Substitutions in an antibody Fv against a bacterial DUF5678 protein

The target is a bacterial DUF5678 domain-containing protein, possibly just one domain of it. Its binding site spans helices, a short stretch of strand and loops, including the C-terminal tail. All structures and binding changes here are computational predictions, not observations.

Target sequence: MAQQHQIPPVIMEEMTDPEELAKAQIQDARFDRNWTWFKTHSAEVYAHRGKCICVAGEELFVADTPEEVVALSEAAHPEDDGRLVQYIPKEKAVRIYANFR

Starting Fv: VH: DVQLQESGPSLVKPSQTLSLTCSVTGDSISLYIFSWIRKFPGNRLEYMGYVNGDGDAWYNPSLKSRISITRDTSKNQYYLDLNSVTTEDTATYYCANLMFSYWGQGTLVTVSA VL: DIVLTQSPATLSVTPGNSVSLSCRASQSIVENLHWYQQKSHESPRLLIKFAKRLASGIPSRFSGSGSGTDFTLSINSVETEDFGMYFCQQSLQLPYTFGGGTKLEIK

H: and L: mark the antibody's heavy and light chains, and unprefixed residues belong to the target. Numbering is sequential along each chain. Each round modifies the current lead, initially the starting Fv, and is compared with it.

Problem: Round 1 makes L:L92S in CDR-L3. What happens?

Solution: A large loss is predicted. L:Leu92 rests against Pro66, Val85 and Gln86, and its backbone hydrogen-bonds to that of Tyr87. With serine, the complex cannot be modelled reliably. A small polar side chain probably cannot replace leucine's nonpolar bulk.

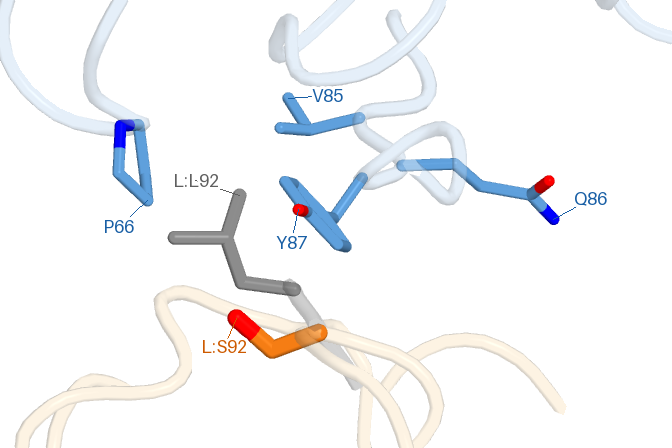
L:L92S near Pro66, Val85, Gln86 and Tyr87, with the old side chain gray, the new one orange and target residues blue. Dashes in these pictures mark polar contacts in a single prediction; the text follows the consensus of the predictions, so the two can differ.

Problem: Round 2 combines H:G55L in CDR-H2 with L:L92S. How does the pair fare?

Solution: It is predicted to be very harmful. H:Gly55 has no stable contact, while L:Leu92 again gives up its place against Pro66 and Val85, and no dependable pose emerges. Serine alone suffices for such a loss, so H:G55L cannot be judged separately.

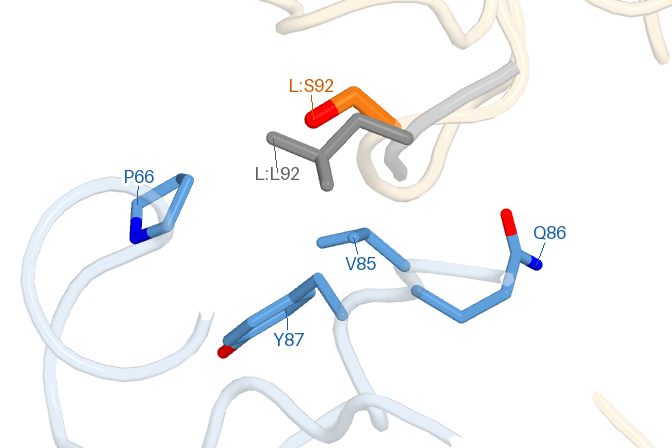
L:L92S beside Pro66, Val85, Gln86 and Tyr87.

Problem: What follows from H:W58E in CDR-H2 with L:Q93S in CDR-L3 in round 3?

Solution: The result is a predicted loss. H:Trp58 touches Ala93, whereas glutamate forms a salt bridge with Arg49. Serine keeps the contact L:Gln93 makes with Tyr87, and H:Tyr50 gains a hydrogen bond to Tyr46. The new polar bonds may not repay the lost side-chain bulk, but neither substitution is isolated.

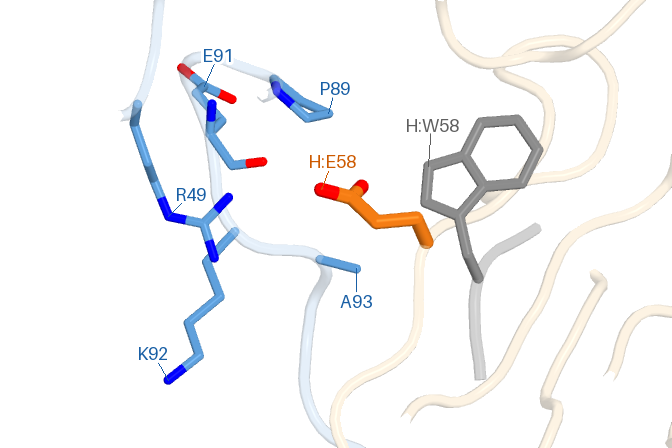
H:W58E with Arg49, Pro89, Glu91, Lys92 and Ala93.

Problem: Round 4 introduces L:N32R in CDR-L1. What is the effect?

Solution: It is predicted to be strongly deleterious. Arginine retains asparagine's hydrogen bond to the Val85 backbone and also leans on that residue, but the pose shifts. The heavy chain picks up contacts with Lys39, Ser42 and Lys92, while H:Leu98 leaves Trp35, and L:Ser91 and L:Leu92 lose Gln86. The longer side chain seems to displace CDR-L3.

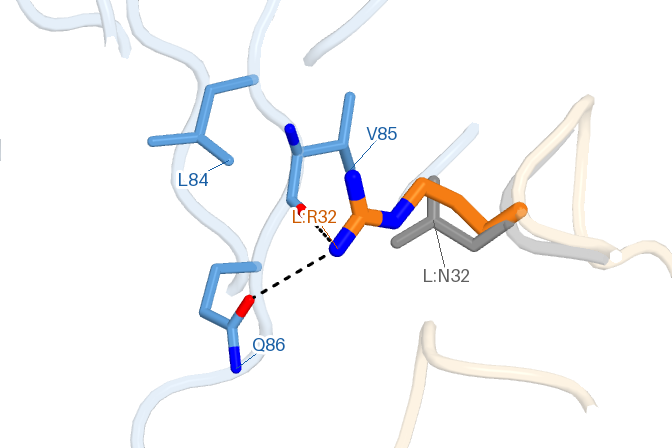
L:N32R with Leu84, Val85 and Gln86.

Problem: How does L:V30Y in CDR-L1 perform in round 5?

Solution: The model predicts a large loss. L:Val30 nestles against Pro66, Glu67 and Val70 on a target helix, and with tyrosine the Fv's placement becomes uncertain. The ring is probably too large for a space that suits valine.

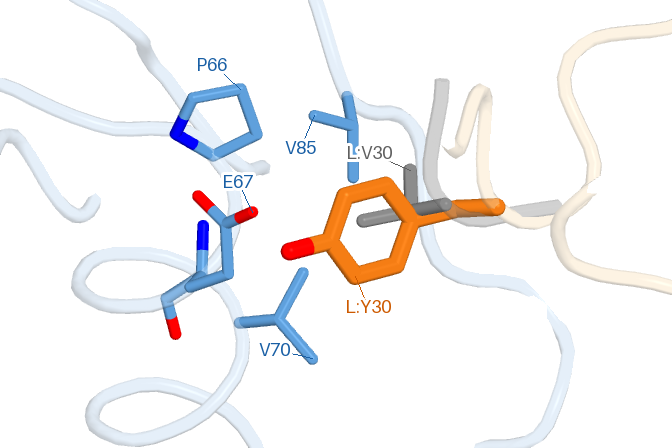
L:V30Y near Pro66, Glu67, Val70 and Val85.

Problem: Round 6 makes H:L31S in CDR-H1. What is the outcome?

Solution: It is predicted to be beneficial, and this design becomes the current lead. The pose shifts, but neither leucine nor serine touches the target consistently, so direct contacts do not explain the gain.

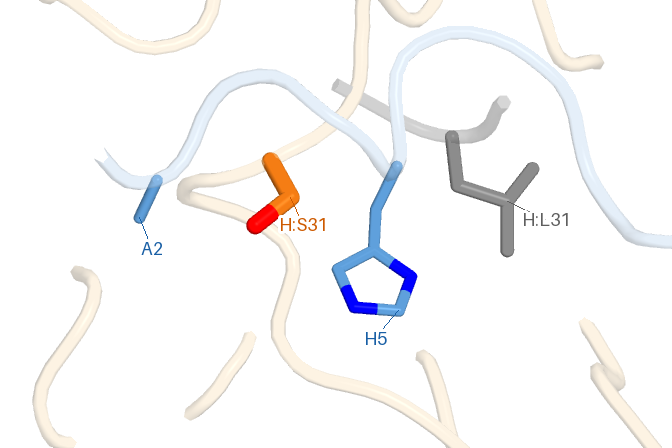
H:L31S with Ala2 and His5, the old binder laid onto the new pose.

Problem: What does H:W58F in CDR-H2 do in round 7?

Solution: The change is predicted to be neutral, and the lead stays. H:Trp58 now only grazes Ala93, and phenylalanine makes no lasting contact in a shifted pose. The larger ring apparently contributes little.

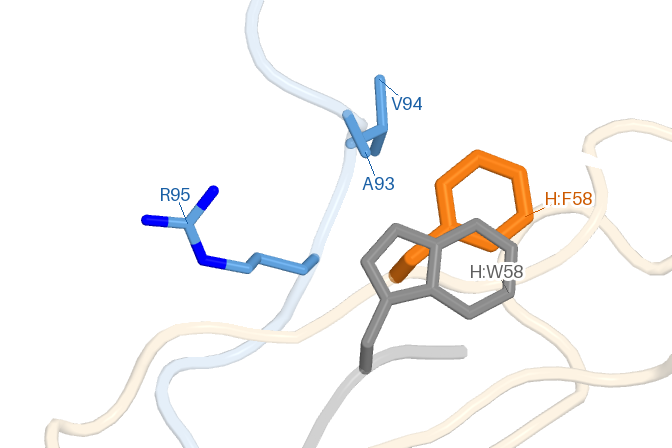
H:W58F near Ala93, Val94 and Arg95.

Problem: Round 8 pairs H:S31D in CDR-H1 with H:Y102N in CDR-H3. What results?

Solution: The pair is predicted to be harmless but is not kept. H:Ser31 has no regular contact, and aspartate only brushes Lys39, forming no salt bridge. H:Tyr102 and its replacement both lack stable contacts. The pose moves and H:Ala57 gains a backbone hydrogen bond with Val94, without a net predicted benefit.

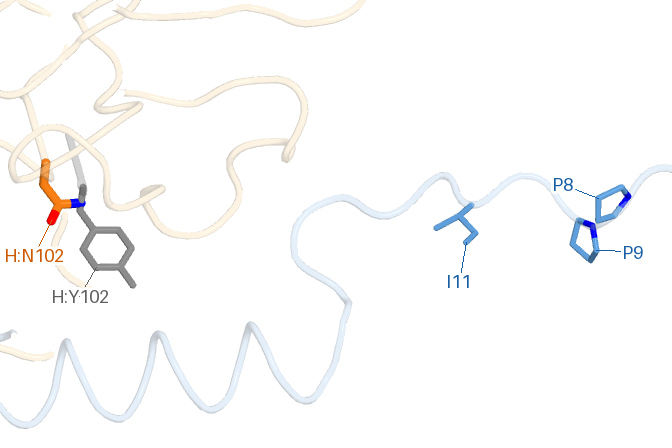
H:Y102N with Pro8, Pro9 and Ile11.

Problem: In round 9, how do H:F34Y in CDR-H1 and H:F100K in CDR-H3 fare?

Solution: They give a predicted gain, and both enter the current lead. Neither phenylalanine engages the target steadily, nor does the new tyrosine, but H:Lys100 forms a salt bridge with Asp32. As the pose shifts, L:Val30 regains Val70 and H:Leu98 leaves Trp35. Pairing a positive charge with this acidic helix residue is a plausible cause, although the tyrosine could contribute indirectly.

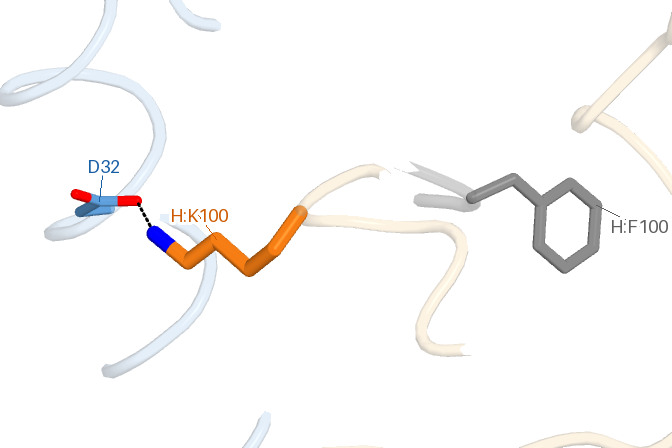
H:F100K with Asp32, the old binder laid onto the new pose.

Problem: Round 10 tries H:Y59F in CDR-H2 with L:S28I in CDR-L1. What changes?

Solution: The predicted effect is neutral, leaving the lead in place. H:Tyr59 lies against Val94 and Ile96, while phenylalanine just skims Ile96. Isoleucine touches Glu67 but cannot make L:Ser28's hydrogen bond to it. L:Val30 loses Glu67 and Val70, while L:Leu92 takes over L:Ser91's backbone hydrogen bond to Gln86 and adds contact with Tyr87. These changes may roughly cancel.

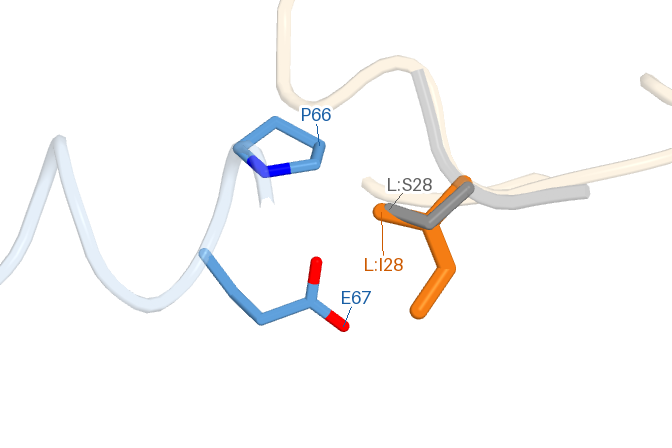
L:S28I beside Pro66 and Glu67.

Problem: What comes of the framework substitution L:K49W in round 11?

Solution: It is predicted to be harmful. L:Lys49 forms a salt bridge with Asp28, which tryptophan trades for contact with Phe31. H:Ile33 also loses Trp35. The charge pair appears more valuable here than extra aromatic surface.

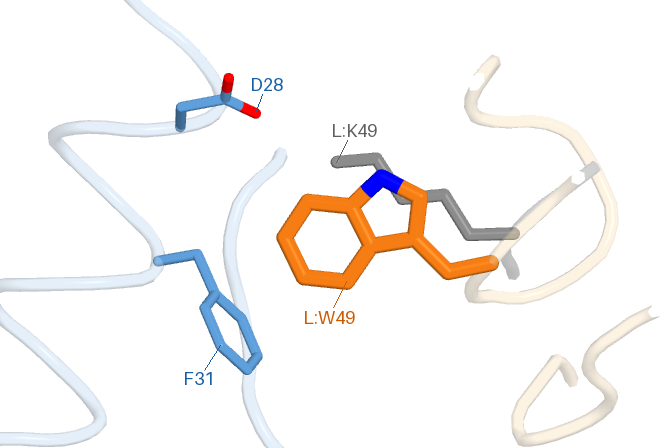
L:K49W with Asp28 and Phe31.

Problem: Round 12 makes H:I33P in CDR-H1. How does it compare?

Solution: It is predicted to be harmless, and the lead is unchanged. Proline sits against Trp35 as isoleucine does, and L:Leu92 gains a backbone hydrogen bond to Gln86. Either nonpolar side chain seems adequate against the tryptophan ring.

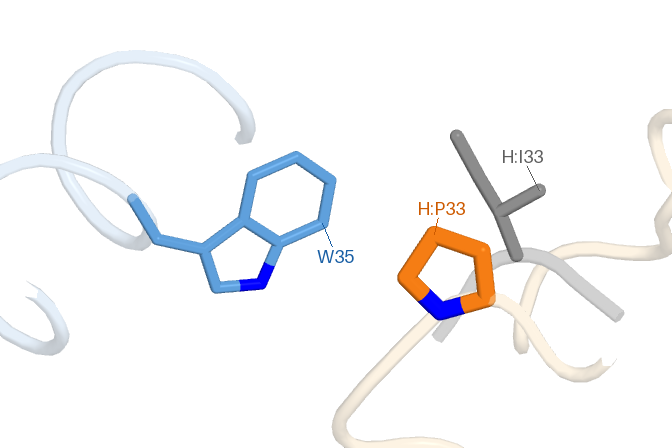
H:I33P beside Trp35.

Problem: What happens when round 13 combines H:Y59F with L:L54Y in CDR-L2?

Solution: Predicted binding hardly changes, so neither is kept. Phenylalanine preserves H:Tyr59's contact with Ile96 but not Val94. Neither L:Leu54 nor its replacement holds a target contact. Together with round 10, this suggests that the hydroxyl of H:Tyr59 is dispensable.

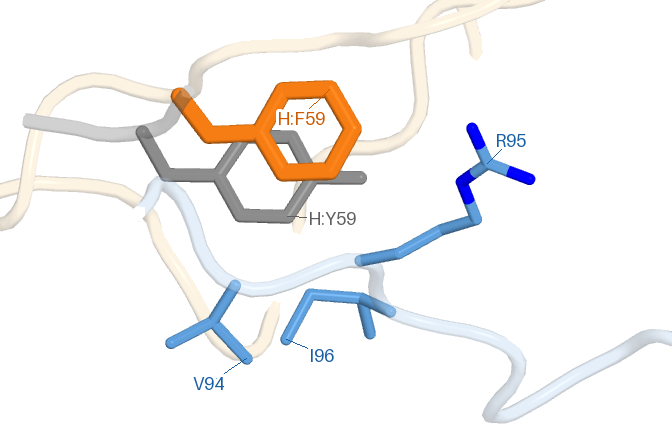
H:Y59F near Val94, Arg95 and Ile96.

Problem: Round 14 joins H:D56N in CDR-H2 to L:Y96F in CDR-L3. What is the result?

Solution: The combination is predicted to be neutral and is set aside. Asparagine gives up H:Asp56's salt bridge with Arg95 and touches Ala93. Phenylalanine lacks the hydroxyl for L:Tyr96's hydrogen bond to Gln86 and only brushes it. Meanwhile H:Val51 meets Ile96, and H:Gly55 forms a backbone hydrogen bond with it, perhaps compensating.

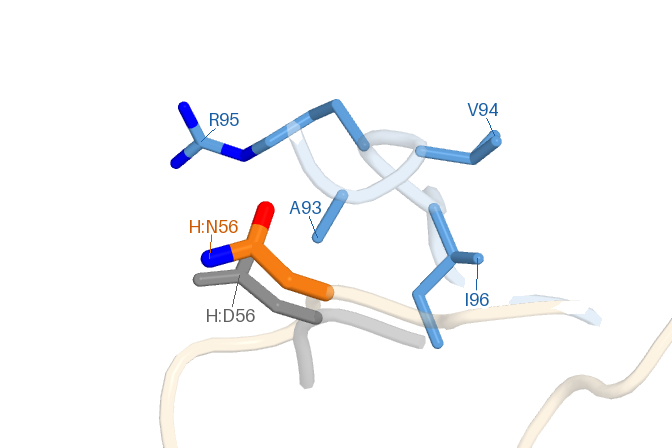
H:D56N with Ala93, Val94, Arg95 and Ile96.

Problem: How does H:Y50F in CDR-H2 fare in round 15?

Solution: It is predicted to be harmless, with no change of lead. H:Tyr50 makes only glancing contact with Tyr46, and phenylalanine makes none consistently. There seems to be little to lose.

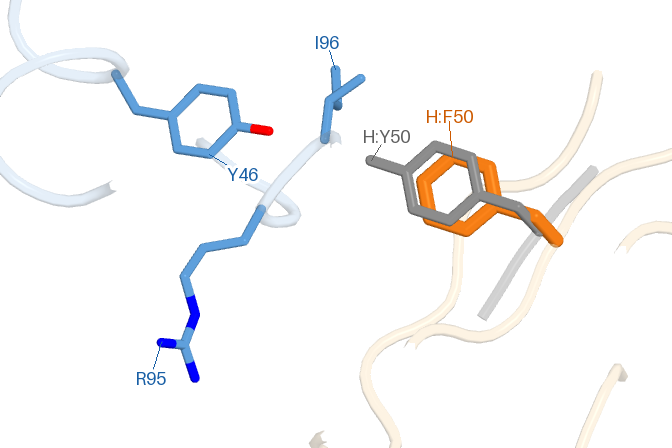
H:Y50F near Tyr46, Arg95 and Ile96.

Problem: Round 16 makes L:K49E in the framework and L:L54E in CDR-L2. What follows?

Solution: The pair is predicted to be deleterious. The salt bridge from L:Lys49 to Asp28 gives way to neighboring negative charges, while L:Leu54 and its replacement have no stable contact. Losing the bridge and adding repulsion is the likely cause, consistent with round 11, though L:L54E is not tested alone.

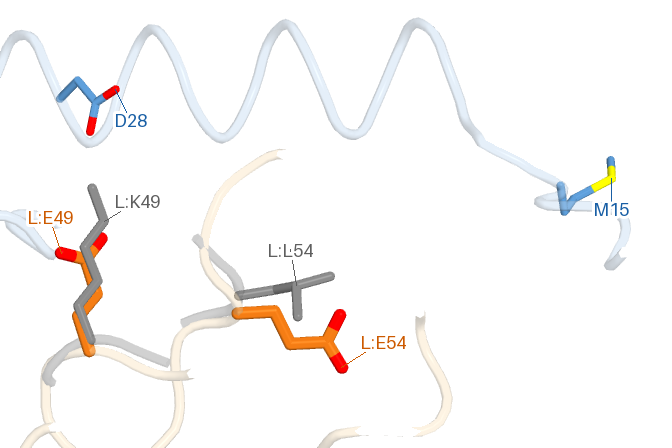
L:K49E and L:L54E with Met15 and Asp28.

Problem: Round 17 applies H:W58F to the current lead, which now carries the round 9 substitutions. What is the effect?

Solution: Again it is predicted to be neutral and is not adopted. Here tryptophan has no persistent contact, phenylalanine grazes Ala93, and H:Asp56 adds close contact with Arg95. Both rings appear peripheral.

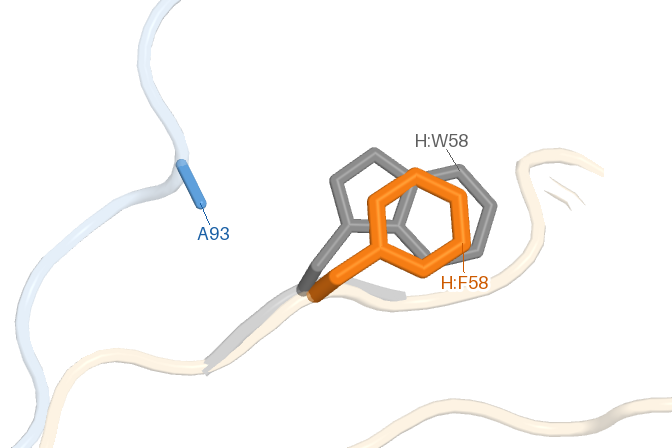
H:W58F beside Ala93.

Problem: What do L:S28G in CDR-L1 and L:L92D in CDR-L3 do in round 18?

Solution: They bring a large predicted loss. Glycine removes the hydroxyl that bonds to Glu67, aspartate puts a charge where leucine meets Pro66 and Val85, and no trustworthy pose is found. The earlier L:L92S result makes the missing leucine the likelier cause, but glycine may contribute.

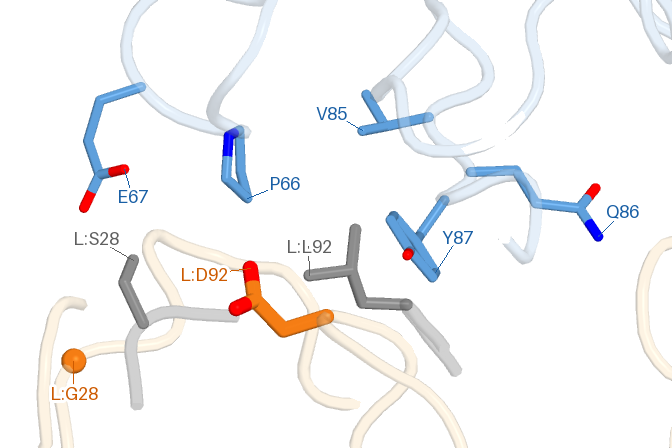
L:L92D and L:S28G with Pro66, Glu67, Val85, Gln86 and Tyr87.

The best design overall is the round 9 lead, carrying H:L31S, H:F34Y and H:F100K. It has a confidently modelled interface and a large predicted gain over the start.

Final Fv: VH: DVQLQESGPSLVKPSQTLSLTCSVTGDSISSYIYSWIRKFPGNRLEYMGYVNGDGDAWYNPSLKSRISITRDTSKNQYYLDLNSVTTEDTATYYCANLMKSYWGQGTLVTVSA VL: DIVLTQSPATLSVTPGNSVSLSCRASQSIVENLHWYQQKSHESPRLLIKFAKRLASGIPSRFSGSGSGTDFTLSINSVETEDFGMYFCQQSLQLPYTFGGGTKLEIK

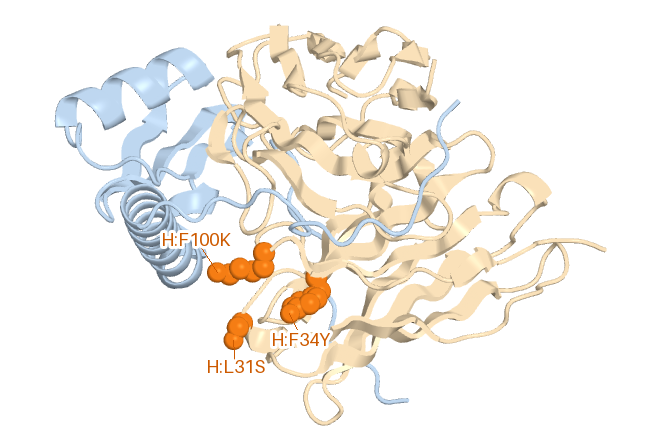
The whole final complex, with the target pale blue, the binder pale orange and side chains that differ from the start as orange spheres.

Against this target, the predictions favor a light chain fitted closely to the Pro66 to Val70 helix and the Val85 to Tyr87 strand. That means nonpolar leucine at L:92, compact valine at L:30, and a short hydrogen-bonding side chain such as asparagine at L:32. They disfavor small polar or acidic replacements at L:92 and bulkier ones at the other two positions.

They also favor positive charge facing the acidic residues of another helix: L:Lys49 opposite Asp28 and, with less certainty, H:Lys100 opposite Asp32, introduced alongside H:Tyr34. Tryptophan and glutamate are best avoided at L:49. Nearby, Phe31 and Trp35 are covered by L:Phe50, H:Met99, H:Tyr32 and a nonpolar residue at H:33, either isoleucine or proline.

At H:31, serine is preferred to leucine for unclear reasons, though its backbone hydrogen-bonds to Lys39 in the final model. CDR-H2, facing the target's tail, looks more forgiving: phenylalanine is tolerated at H:50, H:58 and H:59, although no such substitution yields a predicted gain.